# Fitting a minibinder to an aromatic patch on a DUF1223 protein

The surface covered by this binder was a cluster of tyrosines and a tryptophan, bordered by loops, on a DUF1223 domain-containing protein from Puniceibacterium antarcticum. The binder was a helical miniprotein of 64 residues.

Target sequence: MLFAAPVFAQQSPVVVELYTSQGCSSCPTADALLASLEDRDDVIPLALHVDYWDYIGWADKFAKPAFTARQQGYAVALENRSVYTPQMIVNGKHDVVGNRSKDVAALINAHKGAETFVTLQISRDGGRLSIRANSLREVGPTDIELVRYLPQASVMIERGENAGRTLPYSHIVKSWEVIGQWDGQGSFETSTPISGTDPVVVLVQGANYGPVFAAARLR

Starting binder: QSEVKKAILKFIKRLMKKMNPGDRPIAQKYYKIIKSSDLSDEEYRLLISELMLELYLARKKRKR

Backbone model:
């Protein structure tokens, strides 16, 4: 091997997906917990705003139907778990109520200790993102996913359960796209156009809302 | 008993007054479940989240 293989196999950041809403009164505590992870290099925190709280008369401007659909996909994949807010999904494998800080911390630590078999490297040259993945063993079909997020925003909430509050949000997912598929063995390479200065996250995720095998971020 | 339970039951009643009448059975189901239960505050809030999803799905079906 060209260099320390254990370092590559063990260094994928833990992805934490928080499903949240501006309309959800129990969500601000989870939003703050997610924000507390933003400076860690070993964790990629991502907030996905769902649109099913809009019924209360406050449209969450970060919400997209696609994020609600992604949460529903996890519910099926994780043996018909409930869809709720605040919900954290850790590496596509385990859900936890997103404001249970000790449980979230324990789950992140468990995932950091787990063996990984997929390495992922990303780099940007101007308007192009290069993606290179390798697997030490067969992990099955995967989706290659591109995520762009807004690092921080504050919102004055005018109606609903949080009316009258100005709430901060961090790592607010703007887009989540499948940009390729890979059979999860050997080497994979691709490149894709990207624009703007928003941070970039790439995931190698088992098909149909499976485990996140690897992730990489460019701030 | 619980301040969260009381607040949620009041919220559901207000919601039912203003909602599409076809959605009221959904909200009434959750009202009954919550009223007859003795759960943690967190569990009550999760049930409200489930209600919100179910109302959302009912609205989407009417618009398709």
């Amino acid at each position: 091997m060209l260099f320390a293989a254990p370092v590559f196999a063990q260094q994928s950041p833990v992805v934490v997906e928080l499903y949240t809403s501006q309309g959800c009164s129990s969500c601000p505590t989870a939003d703050a917990l997610l924000a507390s992870l933003e400076d860690r290099d070993d964790v990629i925190p991502l907030a996905l705003h769902v649109d099913y709280w809009d019924y209360i008369g406050w449209a969450d401007k970060f919400a997209k139907p696609a994020f609600t659909a992604r949460q529903q996909g996890y519910a099926v994949a994780l043996e018909n778990r409930s869809v709720y807010t605040p919900q954290m999904i850790v590496n596509g494998k385990h859900d936890v109520v997103g404001n249970r800080s000790k449980d979230v911390a324990a789950l992140i630590n468990a995932h950091k200790g787990a063996e990984t078999f997929v390495t992922l490297q990303i780099s940007r040259d101007g308007g192009r993102l290069s993606i290179r993945a390798n697997s030490l063993r067969e992990v099955g079909p995967t989706d290659i996913e591109l995520v762009r997020y807004l690092p921080q925003a504050s919102v004055m909430i005018e109606r609903g359960e949080n009316a009258g509050r100005t709430l901060p949000y961090s790592h607010i997912v703007k887009s989540w796209e499948v940009i390729g598929q890979w059979d999860g063995q050997g080497s994979f390479e691709t490149s894709t156009p990207i624009s703007g200065t928003d941070p970039v996250v790439v995931l190698v995720q088992g098909a149909n809302y499976g485990p996140v095998f690897a992730a990489a971020r460019l701030r | 008993q619980s301040e969260v339970k009381k607040a949620i039951l009041k919220f559901i009643k207000r919601l039912m007054k203003k909602m599409n009448p076809g959605d009221r059975p959904i909200a009434q189901k959750y009202y009954k479940i919550i009223k007859s239960s003795d759960l943690s505050d967190e569990e009550y809030r999760l049930l409200i989240s489930e209600l919100m999803l179910e109302l959302y799905l009912a609205r989407k079906k009417r618009k398709r």

The binder's third helix made most of the contact, running from the target's V97 and R100, past Y84, to the helical patch of Y52, W53, Y55 and I56. Its first two helices also reached Y55, and the first touched I56.

All structures and effects here came from computer prediction, and none was confirmed by experiment. In each round, a script edited the binder, always starting from the best design so far.

## Along the third helix

Round 1 combined L46N with M52L, and predicted binding was reduced. The binder's L46 had rested against the target's Y84, while M52 lay among Y52, W53 and I56. The variant could not be placed reliably on the target, so its contacts were unknown. Either a polar amide or a shorter, branched side chain might have weakened this packing.

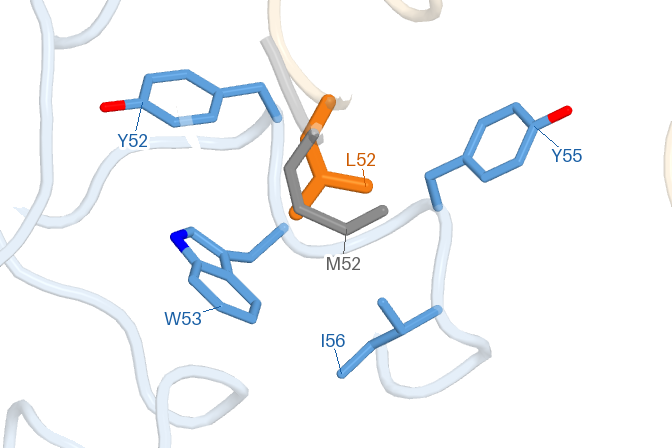
M52L beside the target's Y52, W53, Y55 and I56, with the old side chain gray, the new one orange and target residues blue. Throughout, dashed lines are the polar contacts of just the one model drawn; the description keeps to bonds found in a majority of the models.

In round 2, L15F with L46N was predicted to bind far more weakly. The binder's L15 had touched the target's Y55, where phenylalanine might have needed more room. No dependable complex emerged. Asparagine at 46 had now appeared in both setbacks, which made it a suspect, though it was never tested alone.

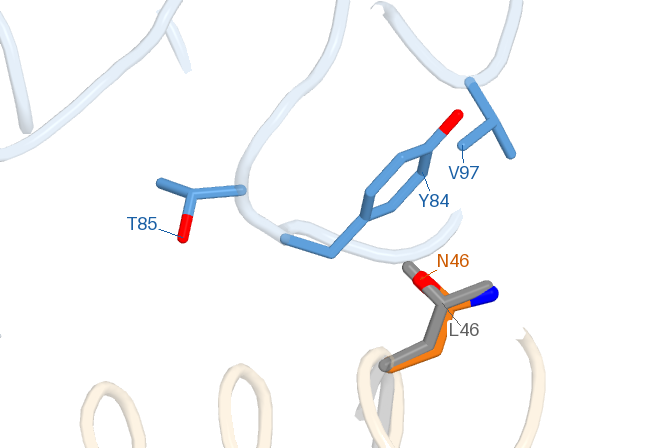
L46N near the target's Y84, T85 and V97.

E42R and L55F, in round 3, gave what was expected to be a weaker binder. The binder's E42 had formed a salt bridge with the target's R100, and arginine would put a positive charge opposite another. The binder's L55 had leaned on the target's Y55. With the new placement uncertain, repulsion was only a plausible explanation.

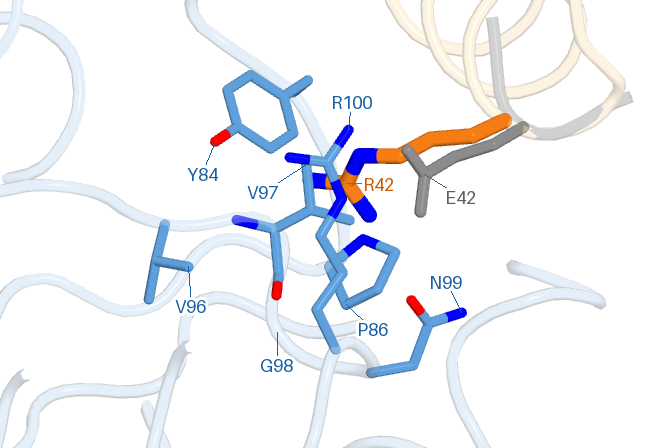
E42R near the target's V97, N99 and R100.

Round 4 introduced L46F and S49F, and predicted binding fell sharply. Both original residues had touched the target's Y84, and S49 had also hydrogen-bonded to the backbone of T85. Phenylalanine has no hydroxyl for such a bond and is far larger than serine. The binding arrangement became unclear, perhaps through crowding.

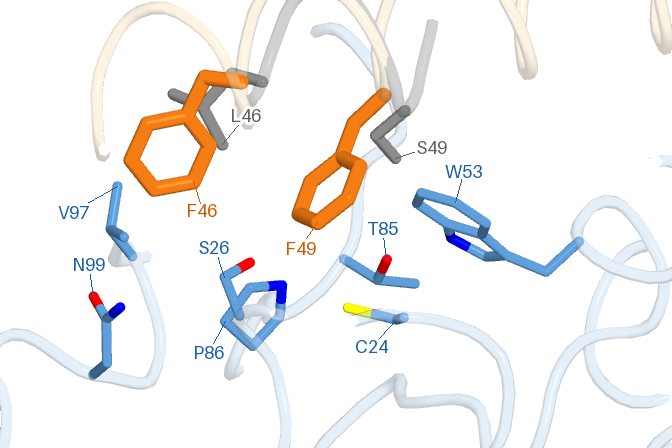
S49F and L46F with the target's W53, T85 and V97.

The pair in round 5, L53H and Y56K, was expected to be a much weaker binder. The binder's L53 had sat against the target's Y52 and V83, while Y56 hydrogen-bonded to D51 and lay against Y52 and T68. No trustworthy structure resulted. Lysine might seem a good partner for aspartate, but it could hardly supply the broad face of a tyrosine ring.

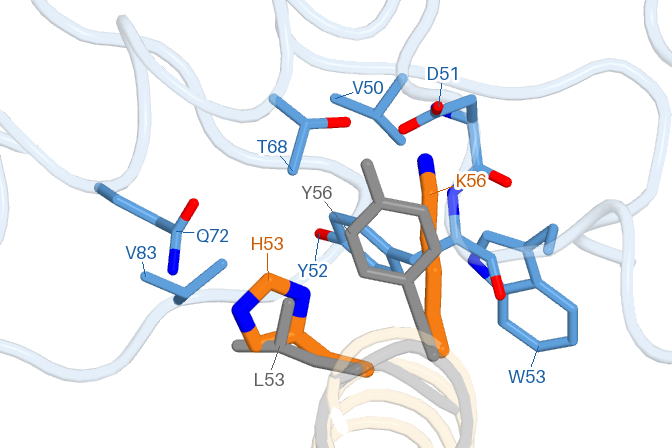
Y56K and L53H near the target's D51, Y52, T68 and V83.

Predicted binding also dropped steeply with E42G and S49N in round 6, leaving the binder's position unresolved. Glycine removed the charge that had paired with the target's R100, and it tends to destabilize helices. Asparagine can form hydrogen bonds, but may have been too large for serine's place beside the target's T85.

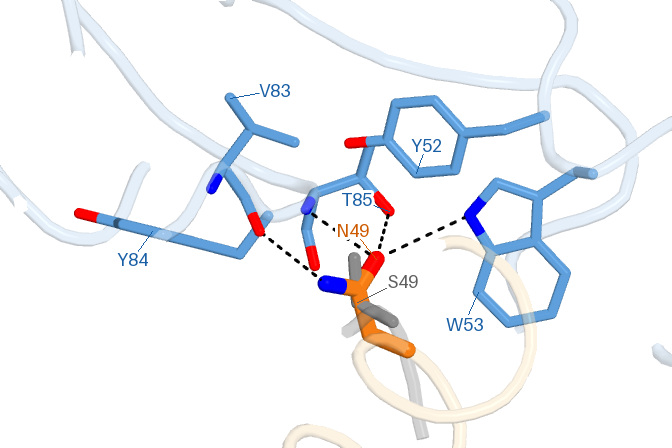
S49N among the target's W53, Y84 and T85.

Round 7 tried L46Q and I48L, with predicted binding essentially unchanged. Glutamine touched the target's Y84 as leucine had, and the new L48 took over the contact with W53. Position 46 could therefore accept a polar residue, perhaps because glutamine reaches farther than asparagine. Neither edit was kept.

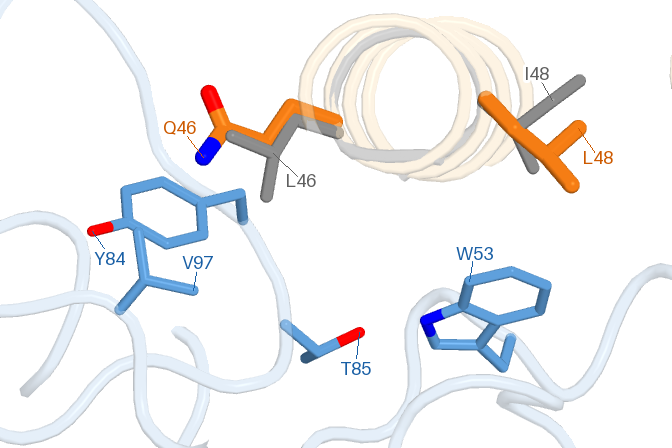
L46Q and I48L with the target's W53, Y84 and V97.

## The aromatic patch and the neighboring loops

M52F, alone in round 8, was predicted to bind more weakly. Methionine had fitted among the target's Y52, W53 and I56, whereas the variant had no convincing placement. In this version of the binder, a flexible chain may have adapted to the patch more easily than a rigid ring.

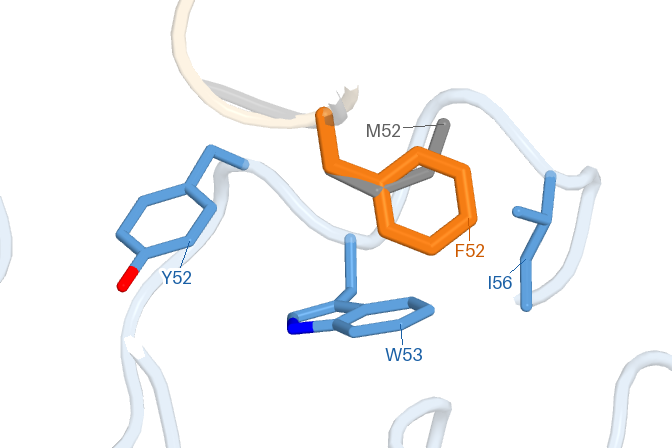
M52F beside the target's Y52, W53 and I56.

Round 9 paired R45Q with L55F and reduced predicted binding. The binder's R45 had touched the target's S26, and L55 its Y55, but the new contacts could not be established. L55F was shared with round 3, hinting that a ring fitted poorly there. The starting sequence remained the best design so far.

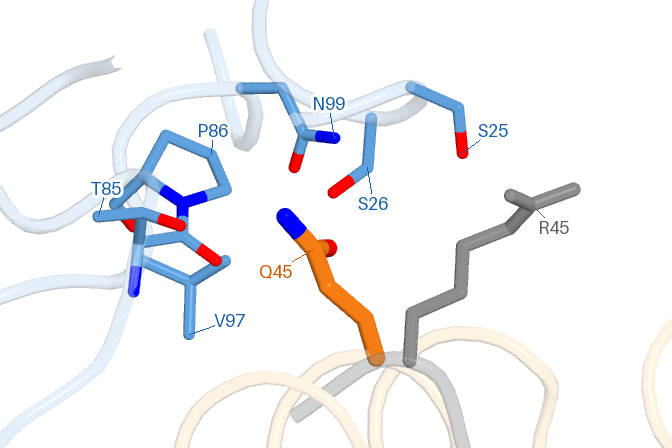
R45Q near the target's S25, S26 and N99.

In round 10, R45Q with E50T was predicted to bind far more tightly, and both edits were carried forward. Glutamine preserved the contact with the target's S26. The binder's E50 had grazed S82 and V83, and threonine grazed only V83. Elsewhere, the binder's L46 gained contact with V97 and S49 with W53 and T85, while Y56 lost T68.

Two smaller, uncharged side chains may have let the helix settle differently, though neither edit could be credited alone. The result also strengthened the suspicion that L55F had caused the loss in round 9.

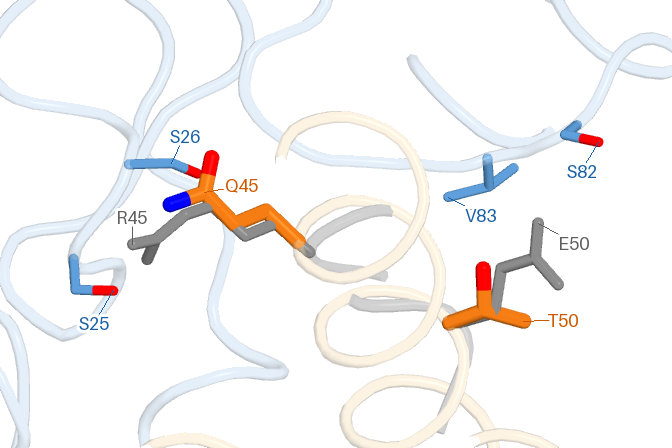
R45Q and E50T with the target's S25, S26, S82 and V83.

Round 11 made L55I and Y56I, yielding what was expected to be a far weaker binder. The binder's L55 had contacted the target's Y55, and Y56 had engaged D51 and Y52. The modelled complex was too uncertain to interpret. Isoleucine cannot make tyrosine's hydrogen bond, and both new residues branch close to the backbone, which might have altered the helix's fit.

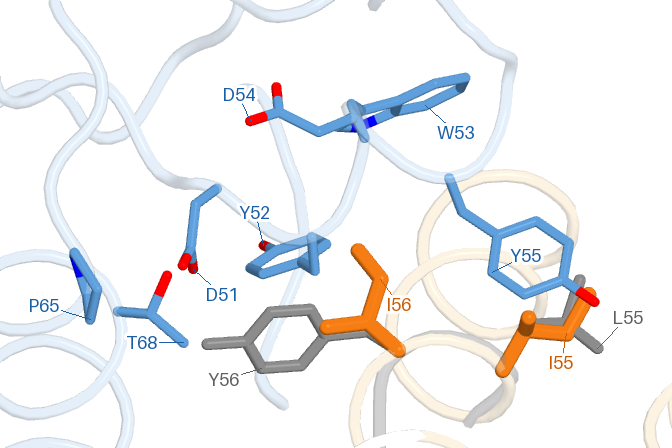
Y56I and L55I near the target's D51, Y52 and Y55.

With L53F alone in round 12, predicted binding improved, and this became the best design so far. Phenylalanine retained leucine's contacts with the target's Y52 and V83 and extended to Q72. The binder's M52 also picked up Y55, and Y56 regained T68. The larger nonpolar ring probably filled space that leucine had left open.

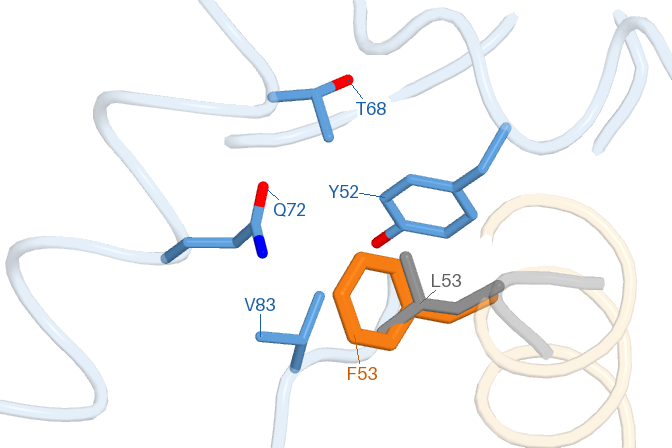
L53F among the target's Y52, T68, Q72 and V83.

Round 13 combined M52F with R59V and left predicted binding about the same, so neither was retained. F52 matched methionine's contacts with the target's Y52, W53, Y55 and I56, and V59 touched Y55 as arginine had. A salt bridge between the binder's R14 and the target's E161 disappeared. Unlike in round 8, the ring was tolerated, possibly because of the accompanying edit or those already adopted.

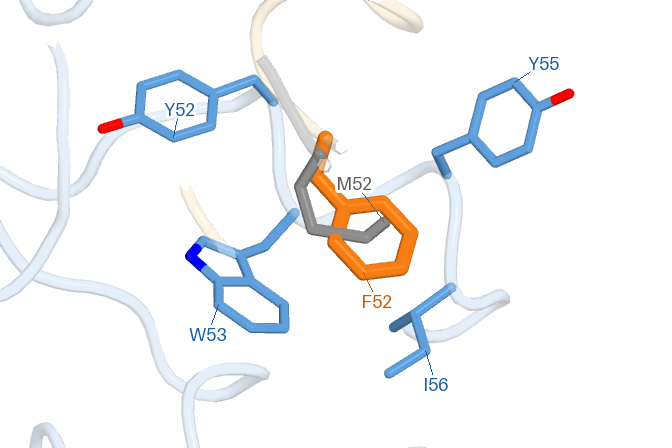
M52F with the target's Y52, W53, Y55 and I56.

## Around the target's W53 and Y84

L46I and I48E, in round 14, produced what was expected to be a stronger binder, and both were kept. I46 held on to the target's Y84 but lost V97. E48 still lay against W53, presumably through the nonpolar part of its side chain, yet brought its negative charge near the target's E161. The binder's R14 lost its salt bridge to that residue. These contacts did not explain the gain.

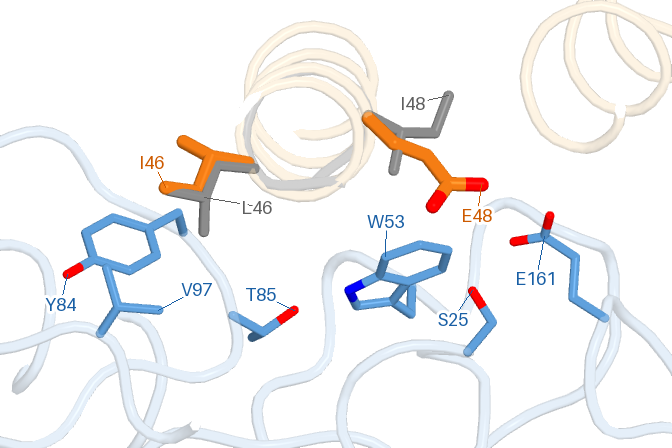
L46I and I48E with the target's W53, Y84, V97 and E161.

Round 15 tested T50Y with M52F, and predicted binding barely moved. Where threonine had only brushed the target's V83 and Y84, tyrosine hydrogen-bonded to S82 and lay against S82 and Y84. F52 added I56 to methionine's contacts with W53 and Y55. However, the binder's I46 lost Y84 and S49 lost W53, so gains and losses may have cancelled. The edits were dropped.

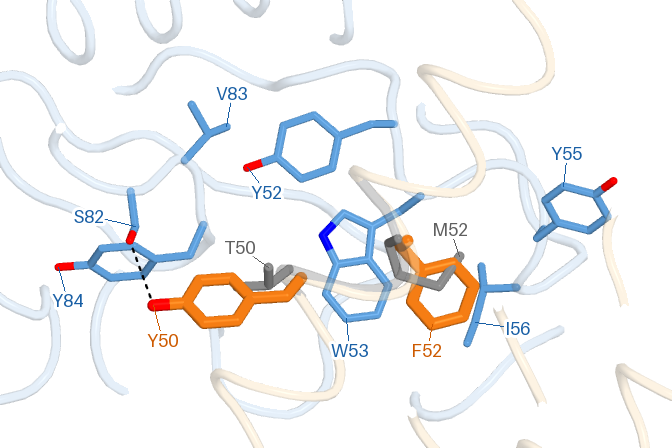
M52F and T50Y with the target's W53, Y55, I56, S82 and Y84.

## The binder's outer surface

In round 16, K35Y and E43Q made no clear difference to predicted binding and were not adopted. Neither position, in the binder's second and third helices respectively, touched the target consistently before or after, which probably explained the indifference.

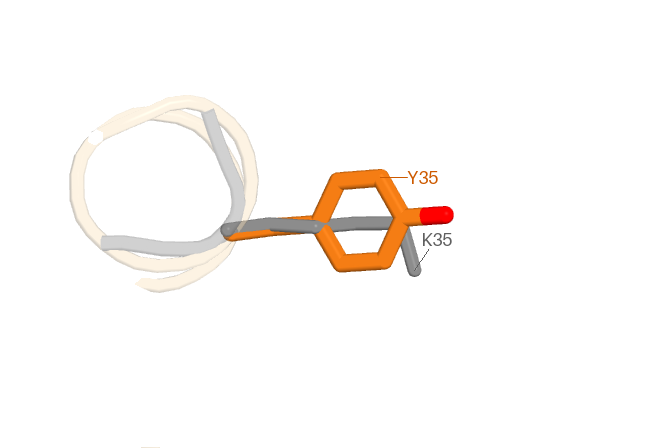
K35Y, with no target residue close enough to be drawn.

## What this target wants from a binder

The best design overall came from round 14. It carried R45Q, L46I, I48E, E50T and L53F, had a confidently modelled interface, and was predicted to bind far more tightly than the start.

Final binder: QSEVKKAILKFIKRLMKKMNPGDRPIAQKYYKIIKSSDLSDEEYQILESTLMFELYLARKKRKR

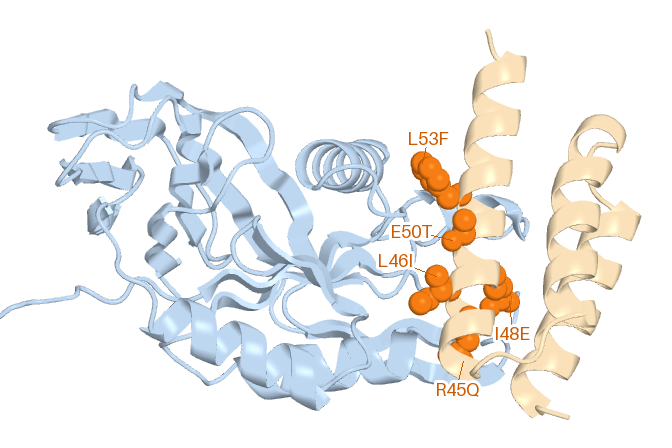
The final complex, with the target pale blue, the binder pale orange and the side chains that differ from the start as orange spheres.

The predictions favored a helix that covered the target's aromatic patch and anchored itself at the polar edges. On the binder, that meant phenylalanine at 53 against the target's Y52, Q72 and V83, tyrosine at 56 bonding to D51, a small serine at 49 bonding to the backbone of T85, and glutamate at 42 facing R100. Methionine at 52 covered W53, while the binder's L15, M19, D23, L55 and R59 surrounded the target's Y55, and F11 met I56. Glutamine at 45 with threonine at 50 was favored as a pair, as was isoleucine at 46 with glutamate at 48.

The predictions argued against replacing the binder's E42, S49, L55 or Y56, and against asparagine at 46, although all that evidence came from paired edits. Added bulk paid off at 53, whereas phenylalanine at 52 never appeared in a design with improved predicted binding.